# Stepwise substitutions in a minibinder designed against PurQ

The target was phosphoribosylformylglycinamidine synthase subunit PurQ from Thermus thermophilus: MRWAIVRFPGANCDEDARFALEKAGIRAEFVWHTERDLRGFDGVFLPGGFSYGDYLRAGALAAKSPVMEAVRRFAEEGRYVVGVCNGFQILTEAGLLPGALLANLNLHFTCKEVGVRVERNDLPFTRLYPRGQVLRLPIAHGEGRYYADPETLARLEGEGLVVFRYAPLKDEADYNPNGSLHDIAGIVSEKGNVLGMMPHPERAVDEVLGNTDGLPFFLGLVKEVAR

The starting design was a 74-residue minibinder: SPSPIEKQIAKIIRYLQGLYRQAKETGGGEDLVEEIEREMEEAKALPDEERLKALQKLGWNMKDKLNYLKAQNQ

Predicted complex (target, then binder):
């Protein structure tokens, strides 16, 4: 199984994505944002962690990169596409997922964990989690707030397209870090093959750091179903 | 022989030593070097379970900050 990791200028989480995919036994290869051909890959990872400053504009520019034509065709063929953080923004800007991300990006980052509840576990990304499990996943300071108009929100809810929501880890009342509507932390396309999420599962895979809650996300991509 | 938690502490210390070296080699990394030194020293006063959690949190924070610093230096 081979996954492409799209490399955008200024992204700083692409190496974390490679580590996570390889830890799950997936061959991960970097593909430059100028590449127009994704044939031969089984999945595509759009990483985030763009540079300071105009964080949302950087993602919007990335969404216009030549590789996104190939990504769109890849997604239309029903193959797997995962966008994390700015990668989620890129997917919404490209029209592969509904809604928008609104965010303030400021001068300092502090890594912190948030609670993220698994809303459905019938996808490769989630099939190794019990439904309703609350994961501890890292976020970057200034990550985008999910926004969609009321009709779009009703469709996401009515069609079961919300995959992850922010949820309390310790009964805290202020568990939604950014004001995302309906506590939405991640959504999937109608076909179930395009996933966008703000928290970083690729940064919760290394046991030395004491948190592997993100590892089943990647293991589910290659796990054989027991007969 | 070392206990399971002592083995975990040794692993996170080696991880932090790696981040320390990277911070020293990265332009603008002086504040990160100082933070790693201070936090590792302060953690020595904690019981092993609390020390492990403190060092793991430090590793997380420093990896994130170091990634960000490297991205700024591109």
């Amino acid at each position: 199984m081979r996954w492409a990791i799209v490399r955008f200028p200024g992204a700083n989480c692409d190496e974390d994505a490679r580590f996570a995919l390889e830890k799950a036994g997936i061959r991960a290869e970097f593909v430059w944002h100028t590449e127009r051909d994704l044939r031969g890959f089984d999945g595509v990872f759009l990483p985030g962690g763009f540079s300071y400053g105009d964080y949302l504009r950087a993602g919007a520019l990335a969404a216009k990169s030549p590789v996104m034509e190939a990504v769109r065709r890849f997604a239309e063929e029903g193959r797997y596409v995962v966008g994390v953080c700015n990668g989620f923004q890129i997917l919404t800007e490209a029209g592969l997922l509904p809604g928008a991300l609104l965010a303030n990006l400021n001068l300092h980052f502090t890594c912190k964990e948030v609670g993220v509840r698994v809303e459905r576990n019938d996808l490769p990304f989630t099939r190794l989690y019990p439904r309703g499990q609350v994961l501890r996943l890292p976020i970057a300071h200034g990550e985008g707030r999910y926004y969609a108009d009321p009709e779009t929100l009703a469709r996401l809810e009515g069609e079961g397209l919300v995959v992850f929501r922010y949820a309390p880890l310790k009964d805290e009342a202020d568990y939604n870090p950014n004001g995302s509507l309906h506590d939405i932390a991640g959504i999937v396309s109608e076909k179930g093959n395009v996933l966008g999420m703000m928290p970083h599962p690729e940064r919760a895979v290394d046991e030395v750091l004491g948190n592997t809650d993100g590892l089943p996300f990647f293991l589910g991509l290659v796990k054989e179903v027991a007969r | 022989s070392p206990s399971p938690i002592e083995k975990q502490i040794a692993k996170i210390i080696r991880y932090l030593q790696g981040l320390y070296r990277q911070a020293k080699e990265t332009g603008g990394g002086e504040d990160l070097v100082e933070e790693i030194e201070r936090e590792m020293e302060e953690a020595k006063a904690l019981p092993d379970e609390e020390r492990l959690k403190a060092l793991q949190k430090l590793g997380w924070n420093m990896k994130d900050k170091l990634n960000y610093l490297k991205a700024q230096n591109q």

In the starting model, binder helix 1 placed I12 and Y15 against a hydrophobic patch formed by target V208 and L209. Binder helix 3 covered the rest of the site, running from target L209 across strand residues C111, E113 and P138, past R203, to N12 and Y52. All structures and binding effects described here were computed, and would need experiments to confirm them.

## 1. M62A and N67D

The predicted change in binding for M62A with N67D was a probable decrease, so the starting sequence remained the working design. Binder position 62 had no stable target contact with either side chain. Binder N67 had rested against target N12, whereas D67 formed a backbone hydrogen bond to it and a salt bridge with target R203. However, D67 also lay near acidic target D16, binder K63 approached basic R203, and binder W60 lost contact with target C111. These costs may have outweighed the new bonds.

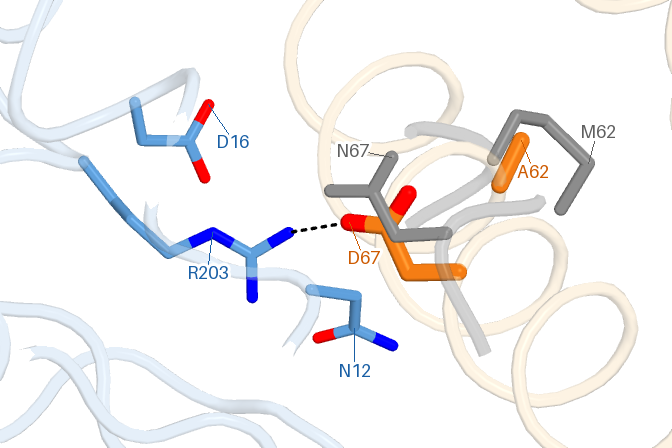
N67D and M62A, with old side chains in gray, new ones in orange, and target N12, D16 and R203 in blue. Dashes in these pictures mark polar contacts in a single prediction; the text follows the consensus of the predictions, so the two can differ.

## 2. Q72M

Computed against the working design, Q72M was negative for binding and was discarded. Binder Q72, near the end of helix 3, had no persistent contact with the target. The variant could not be placed reliably on PurQ, so contacts did not explain the loss.

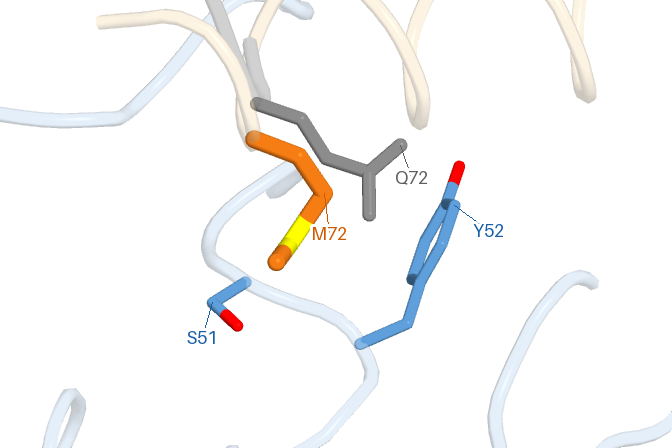
Q72M, shown with target S51 and Y52.

## 3. Y15V

The Y15V variant was predicted to bind far less strongly and was rejected. Binder Y15 had reached from helix 1 to target V208 and L209. Valine is hydrophobic but much shorter, and presumably could not span that gap, although the variant gave no dependable bound structure in which to check this.

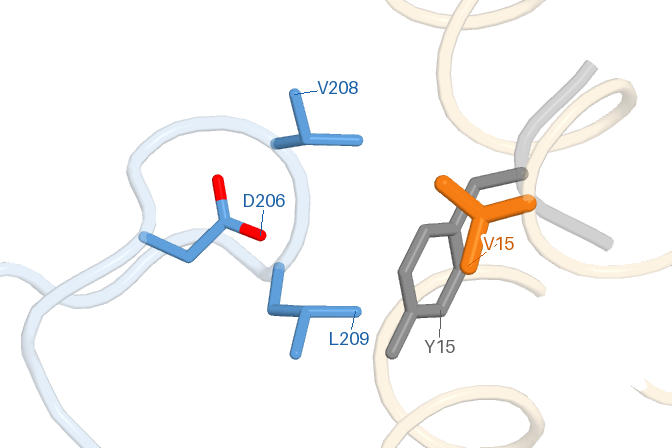
Y15V, shown with target D206, V208 and L209.

## 4. N61Q and D64F

Introducing N61Q and D64F gave tighter predicted binding, and both entered the working design. Binder position 61 only grazed target C111 before and after. Binder D64 had touched C111 and formed a salt bridge with target R203. F64 gave up that bridge and settled among target C13, C111, P138, A140, H200 and R203, while binder K63 also came against R203. Filling this partly nonpolar hollow with an aromatic ring plausibly outweighed the lost charge pair, though neither substitution was tested alone.

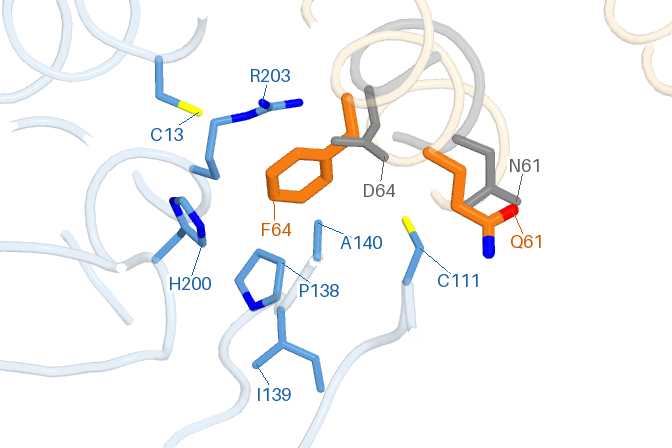
D64F and N61Q, shown with target C13, C111, P138, A140, H200 and R203.

## 5. N67D and L69V

The modelled effect of N67D with L69V on binding was positive, and both were carried forward. Binder N67 had hydrogen-bonded to target D16 and the backbone of target N12. D67 stayed against N12 with a backbone hydrogen bond and gained a salt bridge to target R203, despite the nearby negative charge of D16. Binder position 69 remained off the interface, and binder I12 regained contact with target V208.

N67D had also been part of the probable loss in trial 1. Removing the acid at binder position 64 may since have freed R203 to pair with D67 alone, but the accompanying substitution differed too, so the cause was not isolated.

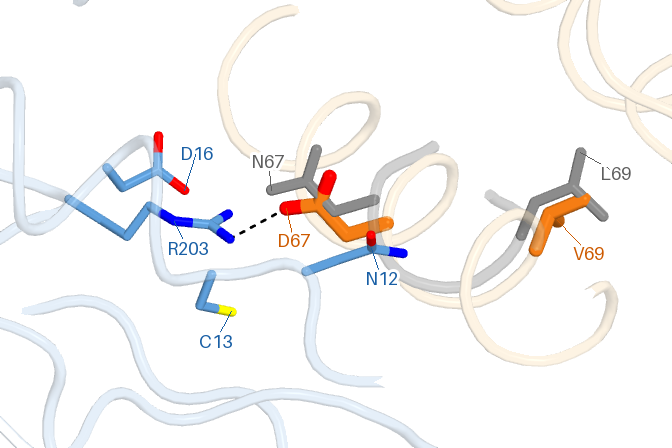
N67D and L69V, shown with target N12, C13, D16 and R203.

## 6. R14A

For R14A, the predicted outcome was essentially no change in affinity, and it was not adopted. Neither arginine nor alanine at this helix 1 position engaged the target consistently, which may explain the tolerance. Binder I12 slipped off target V208 without evident cost.

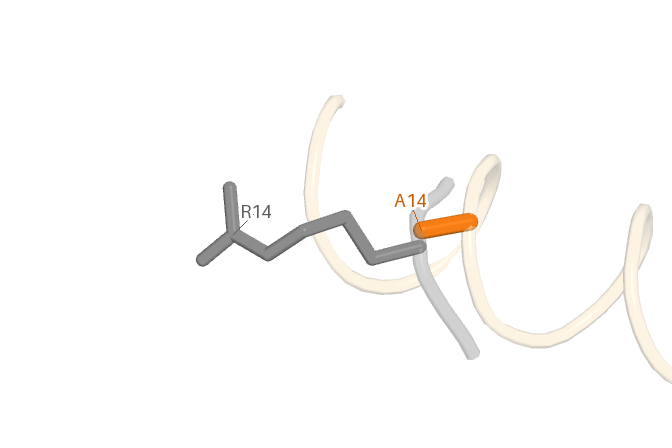
R14A, with no target residue close enough to be drawn.

## 7. K70S and A71I

The computed change in binding for K70S with A71I was negligible, leaving the working design as it was. Binder K70 had brushed target N12, and S70 brushed target C13. Binder A71 had only skimmed the target, while the larger I71 lay against target G49, F50 and S51. Meanwhile, binder D67 exchanged its N12 contacts for one with C13, and binder Q56 lost contact with target G210. The gains and losses may have cancelled.

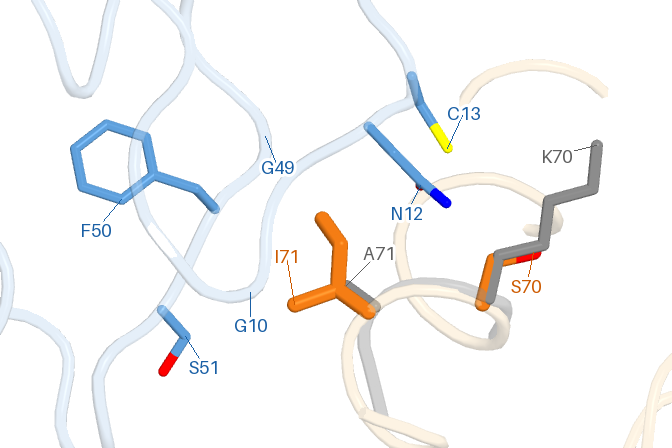
A71I and K70S, shown with target G10, N12, C13, G49, F50 and S51.

## 8. N73F

Compared with the working design, N73F was flat for predicted binding and was set aside. Binder position 73, near the end of helix 3, made no lasting target contact in either form, so the ring apparently had nothing to cover. Elsewhere, binder Q74 gained a hydrogen bond to target S51, and binder W60 lost contact with target C111.

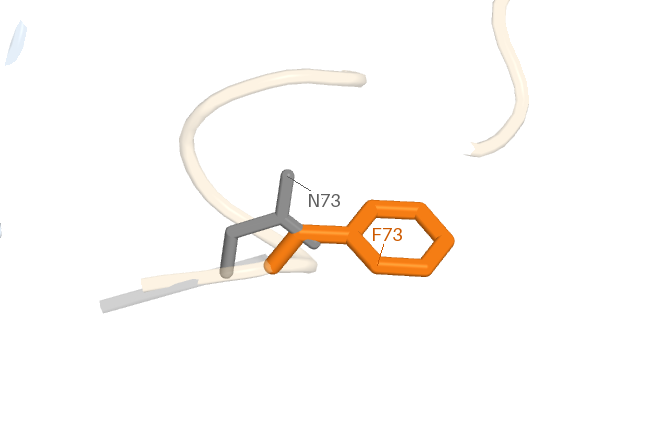
N73F, with no target residue within drawing distance.

## 9. W60M and Q72M

The variant carrying W60M and Q72M was expected to bind about as strongly as the working design and was not kept. Binder W60 had spread across target C111, K112, E113, P138 and L209, whereas M60 retained only K112 and P138. Binder Q72 had lightly touched target Y52 and G53, which M72 did not. Binder F64 and D67 both reached target F50, and D67 no longer rested against target N12. This trial alone could not distinguish two harmless substitutions from two opposing ones.

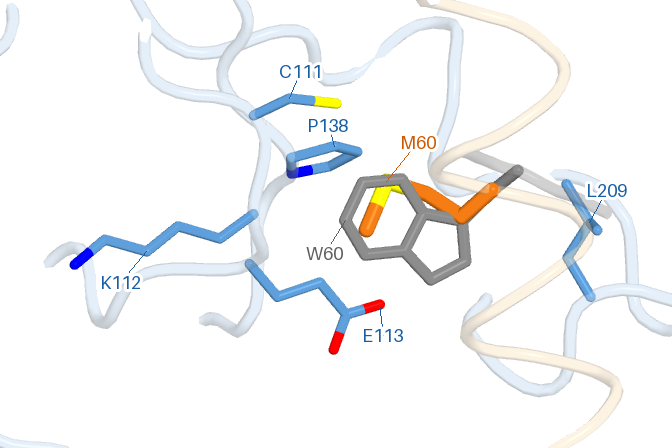
W60M, shown with target C111, K112, E113, P138 and L209.

## 10. W60R

Introducing W60R loosened the modelled binding, and tryptophan was retained. Binder R60 formed a salt bridge with target E113 and a hydrogen bond to the backbone of target L209. However, it lost the tryptophan's contacts with target C111, K112 and P138 and lay close to positively charged target R136. Binder I12 and Y15 also came away from target V208. The new polar bonds apparently did not repay the repulsion and lost nonpolar contact.

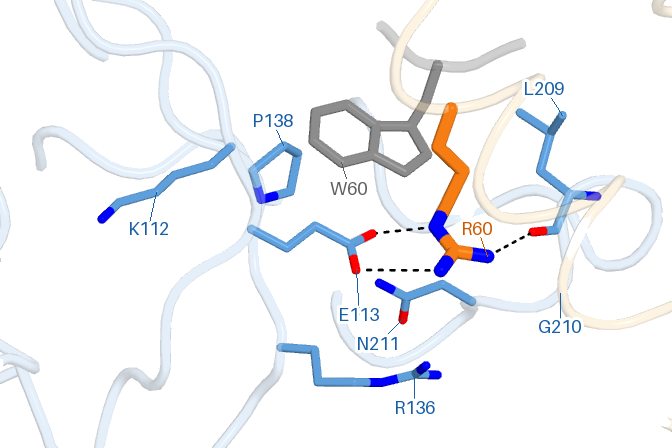
W60R, shown with target K112, E113, R136, P138, L209 and N211.

## 11. Q72L

The predicted effect of Q72L on binding was negative, and it was dropped. Binder Q72 had skimmed target Y52 and G53, and L72 skimmed only G53. Binder Y68 gained contact with target Y55, but binder I12 and Y15 lost target V208, and binder W60 lost target C111. These distant changes suggested a shift in how the binder sat, though the local contacts did not reveal why.

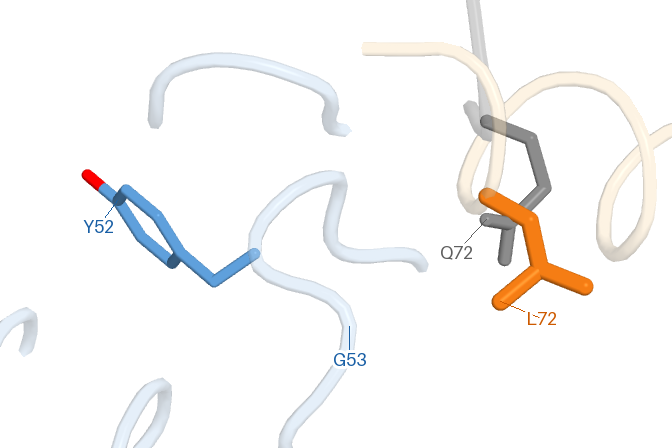
Q72L, shown with target Y52 and G53.

## 12. I12T and W60Y

For I12T with W60Y, the predicted outcome was a large loss of affinity, and neither was kept. Binder T12 replaced the isoleucine's nonpolar contact with target V208 by a hydrogen bond to its backbone. Binder Y60 kept target K112 and E113 and bonded to the E113 backbone, but lost target C111, P138 and L209. Binder Q8 gained hydrogen bonds to the target backbone, while binder Q56 and D67 lost theirs. Polar groups must shed water to bind, so they may have been poor replacements for hydrophobic contact here. The loss could not be assigned to either substitution alone.

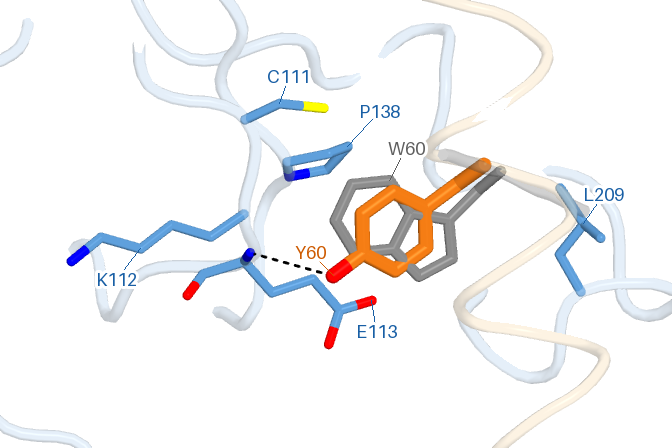
W60Y, shown with target C111, K112, E113, P138 and L209.

## 13. W60M

The computed change in binding for W60M alone was a slight increase, and it joined the working design. As in trial 9, binder M60 kept target K112 and P138 while giving up C111, E113 and L209. The smaller footprint did not itself explain a gain, but flexible methionine may have fitted the strand surface more comfortably. It also preserved the P138 contact that arginine and tyrosine had lost. The comparison with trial 9 suggested that Q72M had cancelled this small benefit.

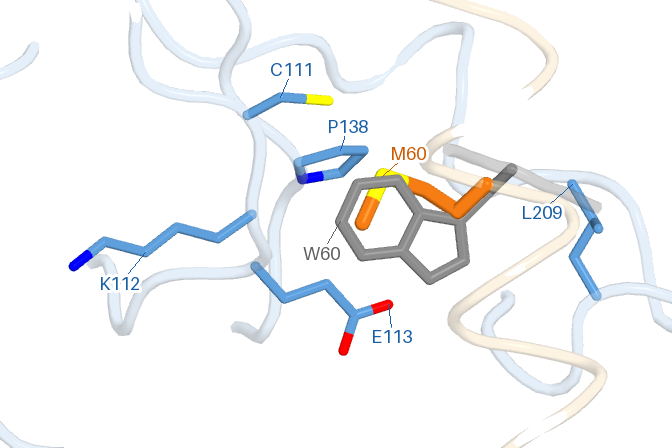
W60M, shown with target C111, K112, E113, P138 and L209.

## 14. Q61V

Computed against the working design, Q61V left binding about level, and glutamine stayed. Binder Q61 by now lay against target C111 and hydrogen-bonded to its backbone. V61 kept the contact but could not form that bond. Binder Y68 gained contacts with target G49 and F50 and a hydrogen bond to the backbone of target A140, which may have compensated.

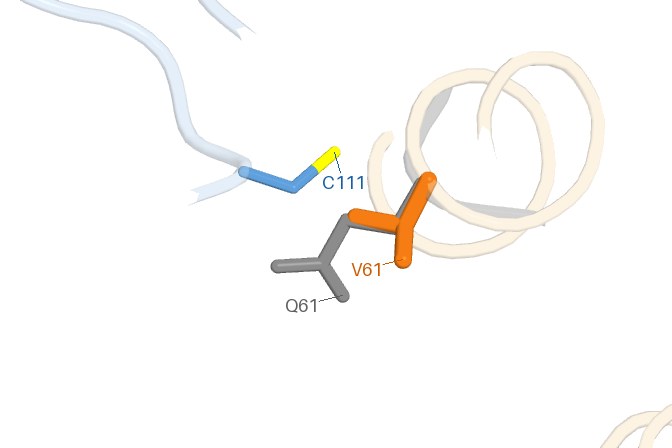
Q61V, shown with target C111.

## 15. M62A

The M62A variant was predicted to bind slightly more strongly and became the working design. Neither side chain at binder position 62 held a target contact, but binder Y68 came to rest on target F50. The benefit was presumably indirect, perhaps through alanine's preference for helices or a small adjustment of helix 3.

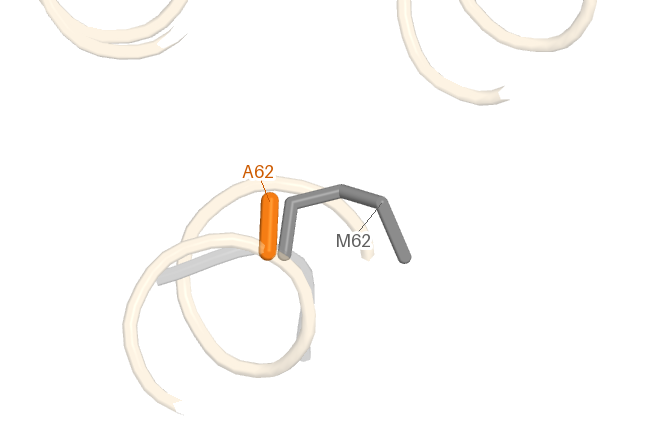
M62A, with no target residue near enough to be shown.

## The final design and what the predictions favored

The best design came from trial 15 and carried W60M, N61Q, M62A, D64F, N67D and L69V. It was predicted to bind far better than the starting design, with a confidently modelled interface.

Final sequence: SPSPIEKQIAKIIRYLQGLYRQAKETGGGEDLVEEIEREMEEAKALPDEERLKALQKLGMQAKFKLDYVKAQNQ

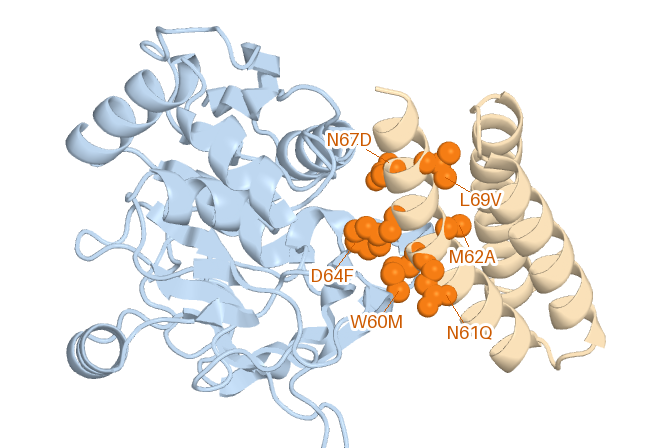
The whole final complex, with the target in pale blue, the binder in pale orange, and side chains that differ from the start as orange spheres.

The predictions favored a binder that covered target V208 and L209 with bulky, largely nonpolar side chains, here I12 and Y15. On helix 3, they favored methionine at 60 against target K112 and P138, and an aromatic ring at 64 among target C111, P138, A140, H200 and R203. Polar contacts flanked this core: binder Q56 and Q61 bonded to the backbones of target V208 and C111, while binder K63 and D67 paired with target D16 and R203. Binder Y68 and A71 rested on target F50. Support for F64 and D67 came from paired substitutions, and for D67 only once D64 had been replaced.

The predictions argued against shortening binder Y15 to valine, placing a positive charge at 60 near target R136, combining polar threonine at 12 with tyrosine at 60, and making binder Q72 hydrophobic. Added hydrogen bonds and salt bridges were generally not favored when they came at the expense of nonpolar contact with target P138 and V208.